User: A phenylalanine sits on a target helix, close to alanines and glutamates. The target is a MerR family transcriptional regulator from Bacillales, and the design is a 68-residue minibinder.

Target: MLYKIDEVAKECNLTKRSIRYYEEIGLIPPPERSEGGFRLYSDQHIERLKKIMNVRDVLGFSLQEVQEYMAISEAFEEFRIQYRENKEKMNDDERKEKLLGAEEILSQQLNMIDEKLKKMNDIRNEMNEMYQRVRKALEQ

Starting binder: MNKEERKIAIKLLKKMVKEKEELLEKMDKEGGSPMSFPQILFKVKTKFQIPRIEYLISELEEELEEEE

Predicted starting complex, target first:
């Protein structure tokens, strides 16, 4: 099913400007065009935009970090397919080498995510300390 | 940037896009061995660069049309 930019913006809780910007910097593929020249977006565009929103809003990624995350995610899917299709043609050393190459890159991405989680947890601990002081005062 | 500098820049950017597209085609057509994850990641990042360059080309072309 195809959607106009207004419908996509509403569904993804994004501005039209943000959707256009993500297209311009390559975060989403170019949409199809109607005979009247309007951008028409697919369900795949919506799912990708929601993924971008989750990474930006939930994890607080910079735009560059989003681009890296999206590139790694796409590369992993292609890697997974190629690995599955060629698994029987490789010996044990070749399979291990391919998996170790993926492990290294994925672990670097996880380390960056872990640093963001640590910062979020620090903020939670600070808020909890304030909360506990109020609770203690209420028990008096 | 003057009109002639914009024309030169557009030509160079279009050449860059064509070279990247040719590289991607070669990577897809070379058979035999599966690509490593770093190679696939490089391919994906190259694909992401093309629309950014095309956007710059589009902006420069619009500027030329406005001056003509």
């Amino acid at each position: 099913m195809l959607y106009k930019i207004d419908e996509v913006a509403k569904e993804c809780n994004l501005t039209k400007r943000s959707i256009r910007y993500y297209e311009e910097i390559g975060l989403i593929p170019p949409p199809e065009r109607s005979e009247g020249g309007f951008r028409l977006y697919s369900d795949q565009h919506i799912e990708r935009l929601k993924k971008i929103m989750n990474v930006r809003d939930v994890l607080g990624f910079s735009l560059q970090e989003v681009q890296e995350y999206m590139a790694i995610s796409e590369a992993f899917e292609e890697f997974r397919i190629q690995y599955r299709e060629n698994k029987e043609k490789m010996n044990d050393d070749e399979r291990k080498e391919k998996l170790l190459g993926a492990e290294e890159i994925l672990s670097q991405q996880l380390n960056m995510i872990d640093e963001k989680l640590k910062k979020m947890n620090d903020i939670r601990n600070e808020m909890n300390e304030m909360y506990q002081r109020v609770r203690k005062a209420l028990e008096q | 940037m003057n009109k002639e500098e914009r024309k030169i820049a557009i030509k160079l950017l279009k050449k860059m896009v064509k070279e990247k597209e040719e590289l991607l085609e070669k990577m897809d057509k070379e058979g035999g061995s599966p690509m490593s994850f770093p190679q696939i990641l490089f391919k994906v990042k190259t694909k992401f660069q093309i629309p950014r360059i095309e956007y710059l080309i589009s902006e420069l072309e619009e500027e030329l049309e406005e001056e003509e």

How does the binder meet that phenylalanine?

Advisor: It is the target's F79, touched by F37 and I40 of the binder's second helix. Every structure and binding outcome here is computed, not measured.

User: Does the binder with P38L bind more tightly than the start?

Advisor: No, predicted binding is essentially unchanged. Leucine rests on the target's I105 much as proline does, so the start remains the current lead.

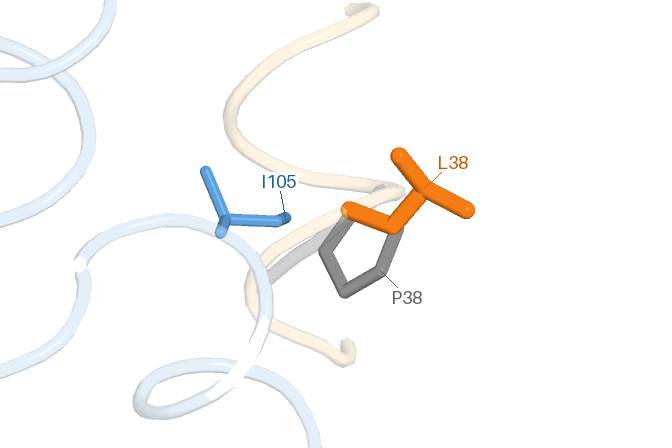
P38L beside target I105, with the old side chain gray, the new one orange and target residues blue. Throughout, dashed lines are the polar contacts of just the one model drawn; the text follows the consensus of the predictions, so the two can differ.

User: Does L41F retain, exceed or fall short of the current lead's binding?

Advisor: It is predicted to fall short. Leucine nestles among the target's A71, I72, A75 and I105. The phenylalanine design has no reliable placement, so crowding by the ring is only a guess.

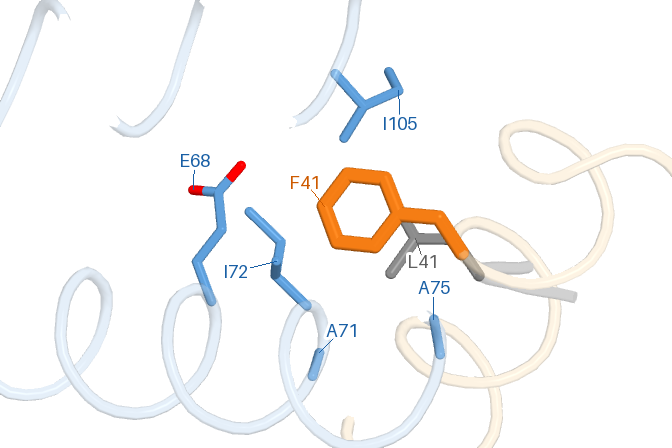
L41F with target A71, I72, A75 and I105.

User: Could F37Y, V44R and P51H give a tighter hold?

Advisor: No, a far looser one is predicted. In the current lead, F37 lies in a hydrophobic patch around the target's F76 and F79, V44 covers A71 and A75, and P51 touches G26. Polar groups may suit these spots poorly, but the new pose is uncertain and no substitution can be singled out.

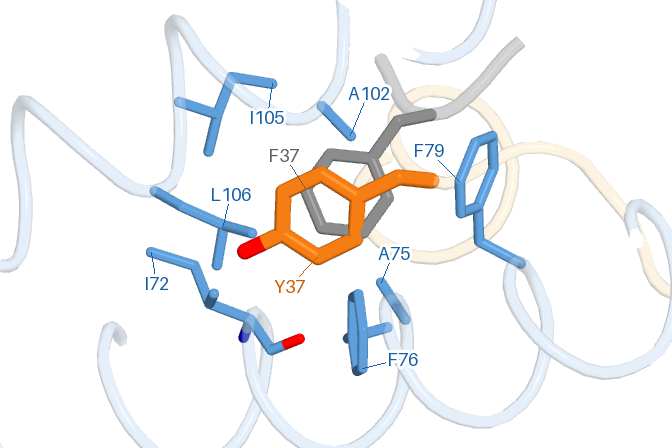
F37Y laid onto the earlier design's pose, near target F76, F79 and I105.

User: How would binding shift with P34F and P38R?

Advisor: It is predicted to strengthen, making this the current lead. In the binder's loop, F34 keeps proline's contacts with the target's N86 and K98 and also reaches F79, Q82, Y83 and M90. R38 still touches I105 and adds a salt bridge to E104. Either the broader packing or the charge pairing could be responsible.

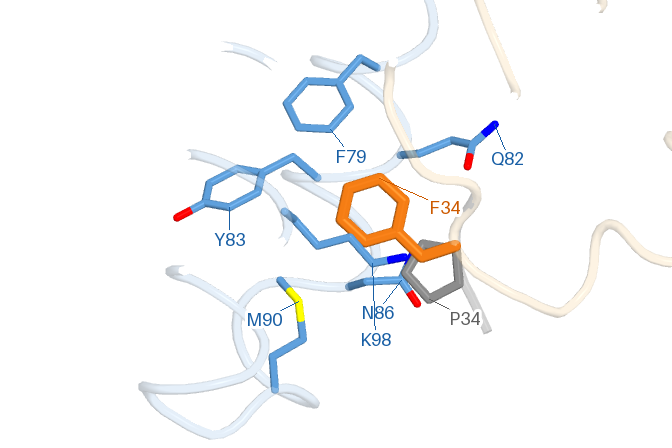
P34F with target F79, Q82, Y83, N86, M90 and K98.

User: Does adding F37A, I40L and P51W make it bind more tightly?

Advisor: Yes, far more tightly in the prediction, and all three carry forward. Where proline touches only the target's G26, W51 spreads across the loop from G26 to P30 and reaches R48. L40 keeps isoleucine's partners, while A37 retains just F79 and A102. The binder's S33 also gains hydrogen bonds to N86. The broad tryptophan ring is a plausible cause, though it is not tested alone.

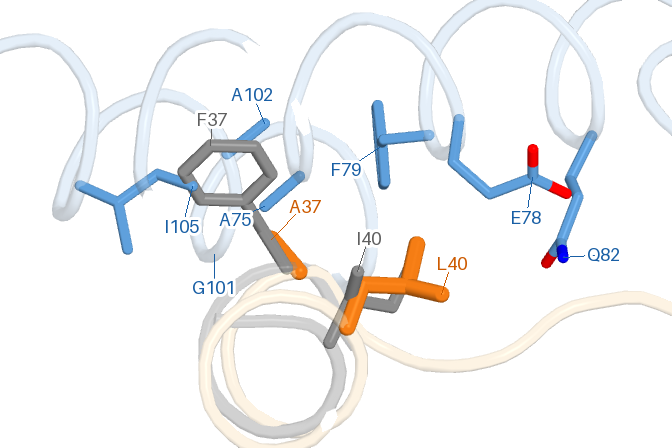
F37A and I40L near target A75, E78, F79 and A102.

User: How do I8E, K45R and E54Q compare with that?

Advisor: They retain its predicted binding, and the current lead stays. Position 8, in the first helix, has no steady target contact either way, and Q54 touches the target's P30 as glutamate does. R45 loses lysine's salt bridge to E68, which suggests that pairing is dispensable.

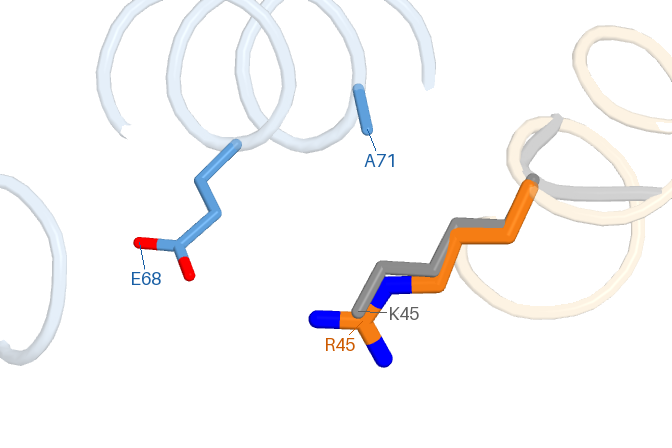
K45R with target E68 and A71.

User: Could L41W, K47N and S58D tighten the hold?

Advisor: No, the modelled hold is looser. W41 gains a hydrogen bond to the target's E68 and reaches Q108 but leaves A75. N47 loses the salt bridge to E74, and D58 the hydrogen bond to the target's R33. Blame cannot be assigned, though L41F also suggests that rings fit poorly at 41.

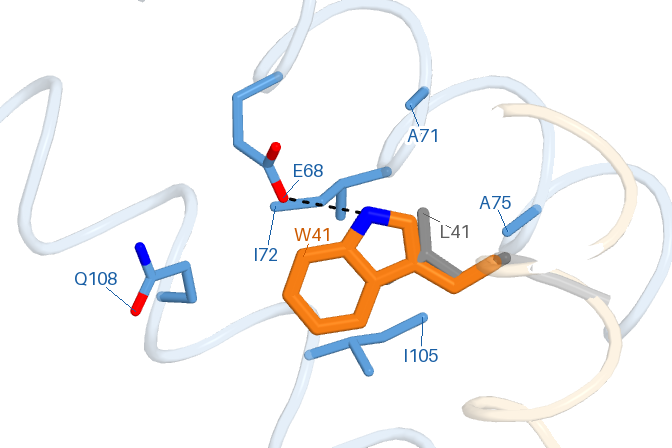
L41W with target E68, A71, I72, A75, I105 and Q108.

User: What shift would A37V, R38Q and Y55F bring?

Advisor: Probably none in predicted binding, so they are not kept. V37 adds contact with the target's I105. Q38 trades the E104 salt bridge for a hydrogen bond to G101's backbone. F55 stays against E23 and E24 but lacks the hydroxyl to bond with R20. Gains and losses may cancel.

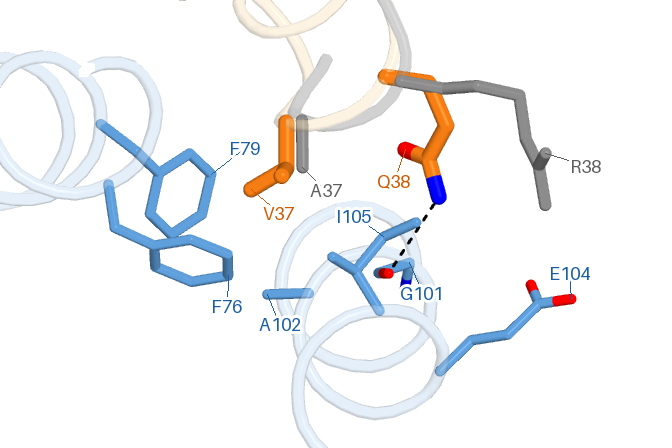
A37V and R38Q near target F79, G101, E104 and I105.

User: Does the design with S33P, L40A and W51R bind more tightly?

Advisor: No, computed binding is far weaker. P33 cannot donate serine's hydrogen bonds to the target's N86, and A40 keeps A75 but loses E78 and F79. R51 bonds to G26's backbone, yet covers less of that loop and brings positive charge near the target's R48. Each could contribute.

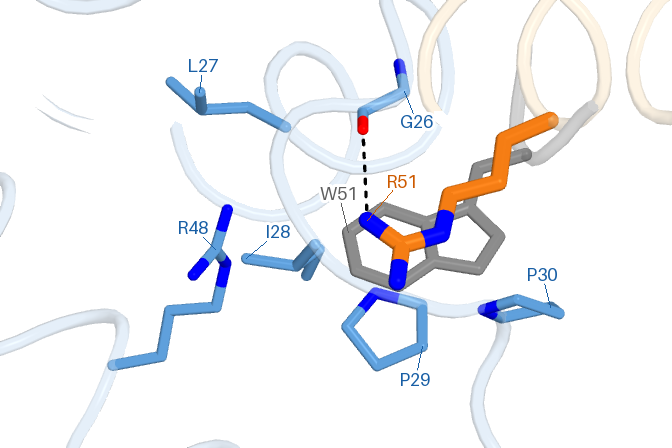
W51R with the target's G26 to P30 loop and R48.

User: Does F48N retain the current lead's binding?

Advisor: Yes, it is predicted to, and the current lead stands. The binder's F48 lies against the target's R48, M70, A71 and E74, whereas asparagine only grazes G26 and R48. The contacts do not explain why so much packing can go at so little cost.

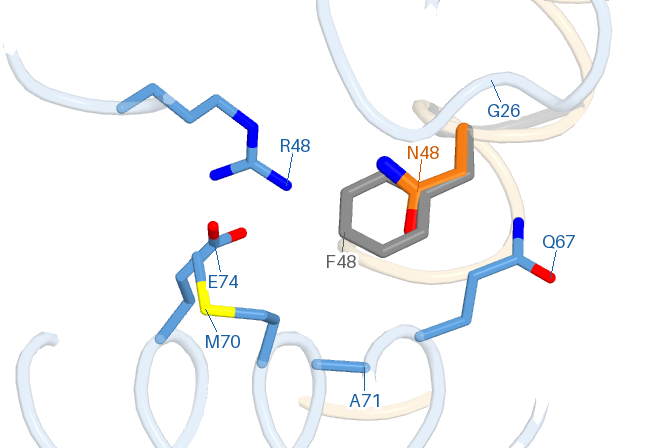
Binder F48N near target G26, R48, M70, A71 and E74.

User: Could A37M give a tighter hold?

Advisor: Yes, a tighter hold is predicted, and this becomes the current lead. Methionine keeps the target's F79 and A102 and adds I72, A75, F76 and I105. Its long, flexible chain probably fills space that alanine leaves empty. Phenylalanine reaches the same residues, but the two are never compared in otherwise identical designs.

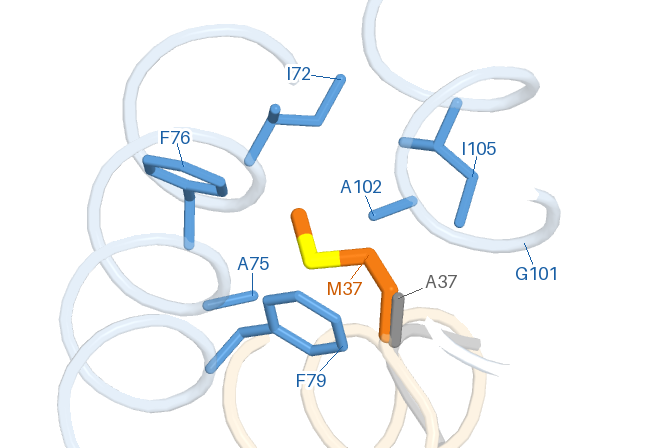
A37M among target I72, A75, F76, F79, A102 and I105.

User: How would binding respond to S33V, R38K and Y55I?

Advisor: It would likely weaken, by the prediction. V33 keeps only the backbone hydrogen bond to the target's N86, K38 misses E104, and I55 loses the bond to R20. The binder's E59 also loses its salt bridges to R20 and R39. The earlier design with R38Q and Y55F tolerates some of these losses, so their accumulation may be what matters.

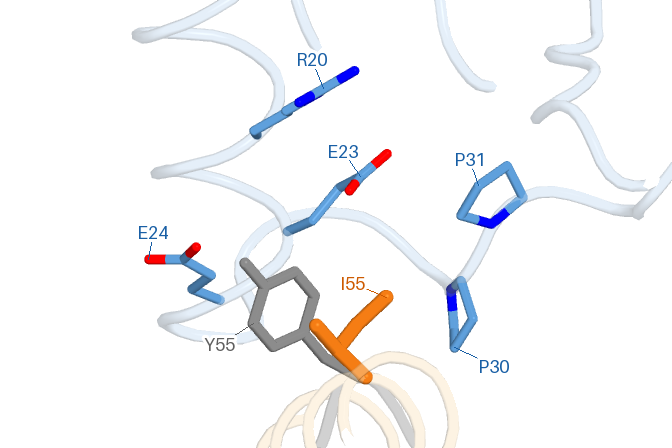
Y55I near target R20, E23, E24 and P30.

User: Does K14R bind more tightly?

Advisor: No, modelled binding is about the same, and it is not kept. Neither side chain at this first-helix position makes steady contact with the target.

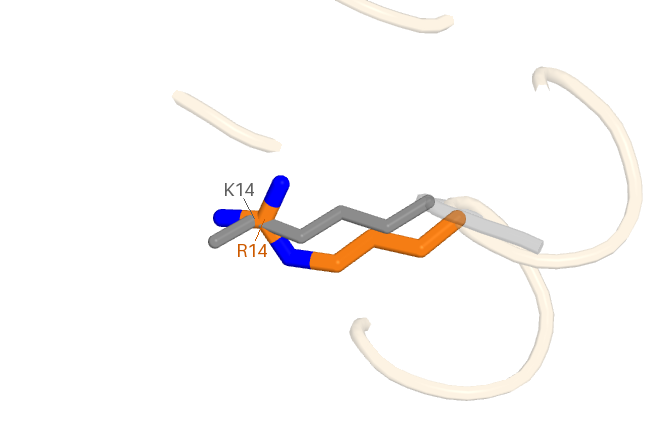
K14R, with no target residue close enough to draw.

User: Do R52K and E54K exceed, retain or fall short of the current lead?

Advisor: They retain its predicted binding without replacing it. K52 keeps the target's I25 but loses G26, K54 settles against P30, and the binder's Y55 loses its bond to R20. Neither substituted position forms a salt bridge, which may explain why even a charge reversal is tolerated.

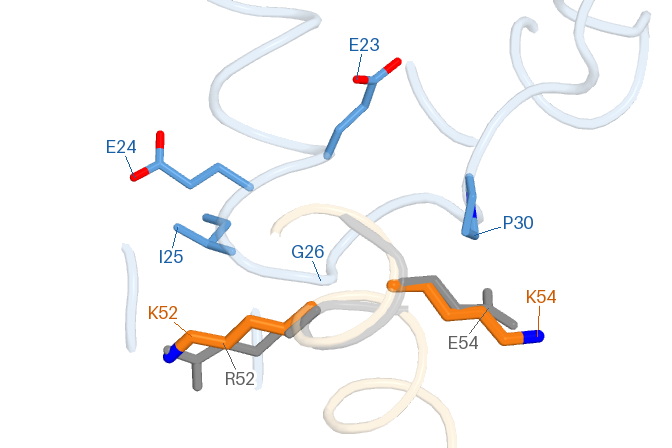
R52K and E54K near target I25, G26 and P30.

User: Could K47Q and R52Q firm up the hold?

Advisor: No, the expected hold stays similar, so the current lead remains. Q47 gives up the salt bridge to the target's E74, and Q52 keeps I25 while losing G26. Neither positive charge appears essential.

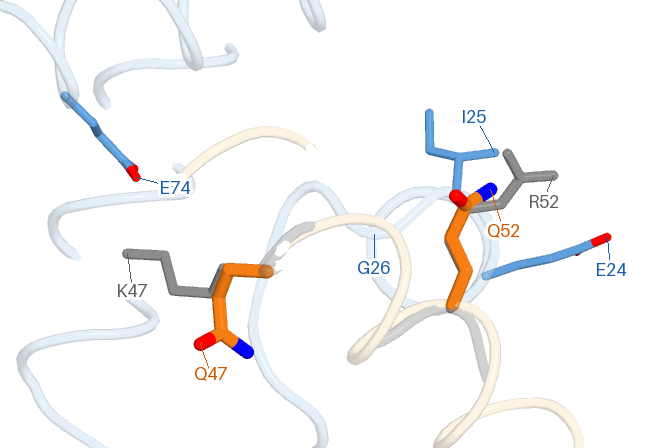
R52Q and K47Q near target I25, G26 and E74.

User: How would F34Y, F48H and R52Y shift binding?

Advisor: Predicted binding weakens. Y34 keeps the target's N86 and K98 but loses F79, Q82, Y83 and M90. H48 swaps some packing for hydrogen bonds to the target's R48 and E74, and Y52 keeps only I25. Since positions 48 and 52 tolerate other changes, the added hydroxyl at 34 is the likeliest cause, though it is not isolated.

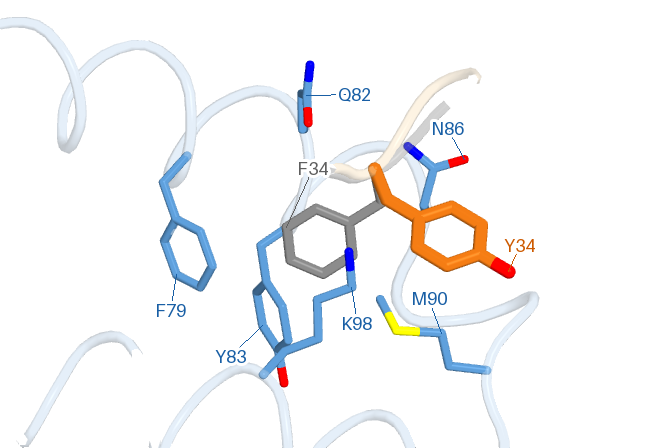
F34Y with target F79, Q82, Y83, N86, M90 and K98.

User: Which design is best overall?

Advisor: The one carrying P34F, F37M, P38R, I40L and P51W relative to the start. It is predicted to bind far better, with a confidently modelled interface.

Final binder: MNKEERKIAIKLLKKMVKEKEELLEKMDKEGGSFMSMRQLLFKVKTKFQIWRIEYLISELEEELEEEE

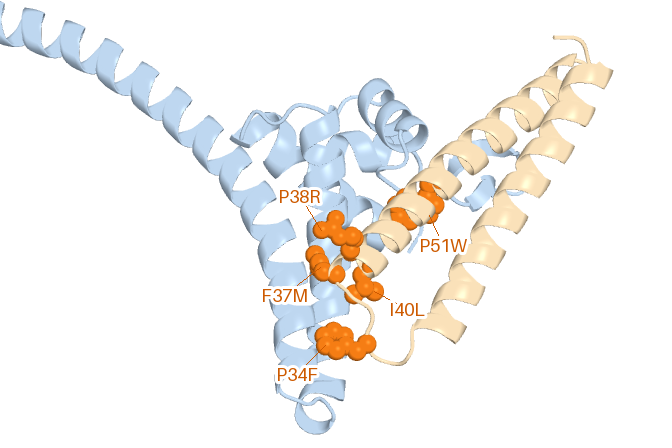
The final complex, with the target pale blue, the binder pale orange and side chains differing from the start as orange spheres.

User: What does this target want from a binder?

Advisor: The predictions favor hydrophobic side chains fitted to each patch. On the binder, that means phenylalanine at 34 against the target's F79, Y83 and M90, methionine at 37 reaching F76 and I105, leucines at 40 and 41 around A75, and tryptophan at 51 over the G26 to P30 loop. Of these, only the preferences for methionine over alanine at 37 and leucine over phenylalanine at 41 rest on single substitutions.

Around that core, the best design pairs its S33, R38 and E59 with the target's N86, E104 and R20 respectively. Binder positions 45, 47, 48, 52 and 54 tolerate some change, and the first-helix substitutions make little difference.

The predictions disfavor rings at 41 and shedding several polar contacts at once. On evidence from combined substitutions only, they also caution against tyrosine at 34 or 37, proline at 33, alanine at 40, and arginine at 44 or 51.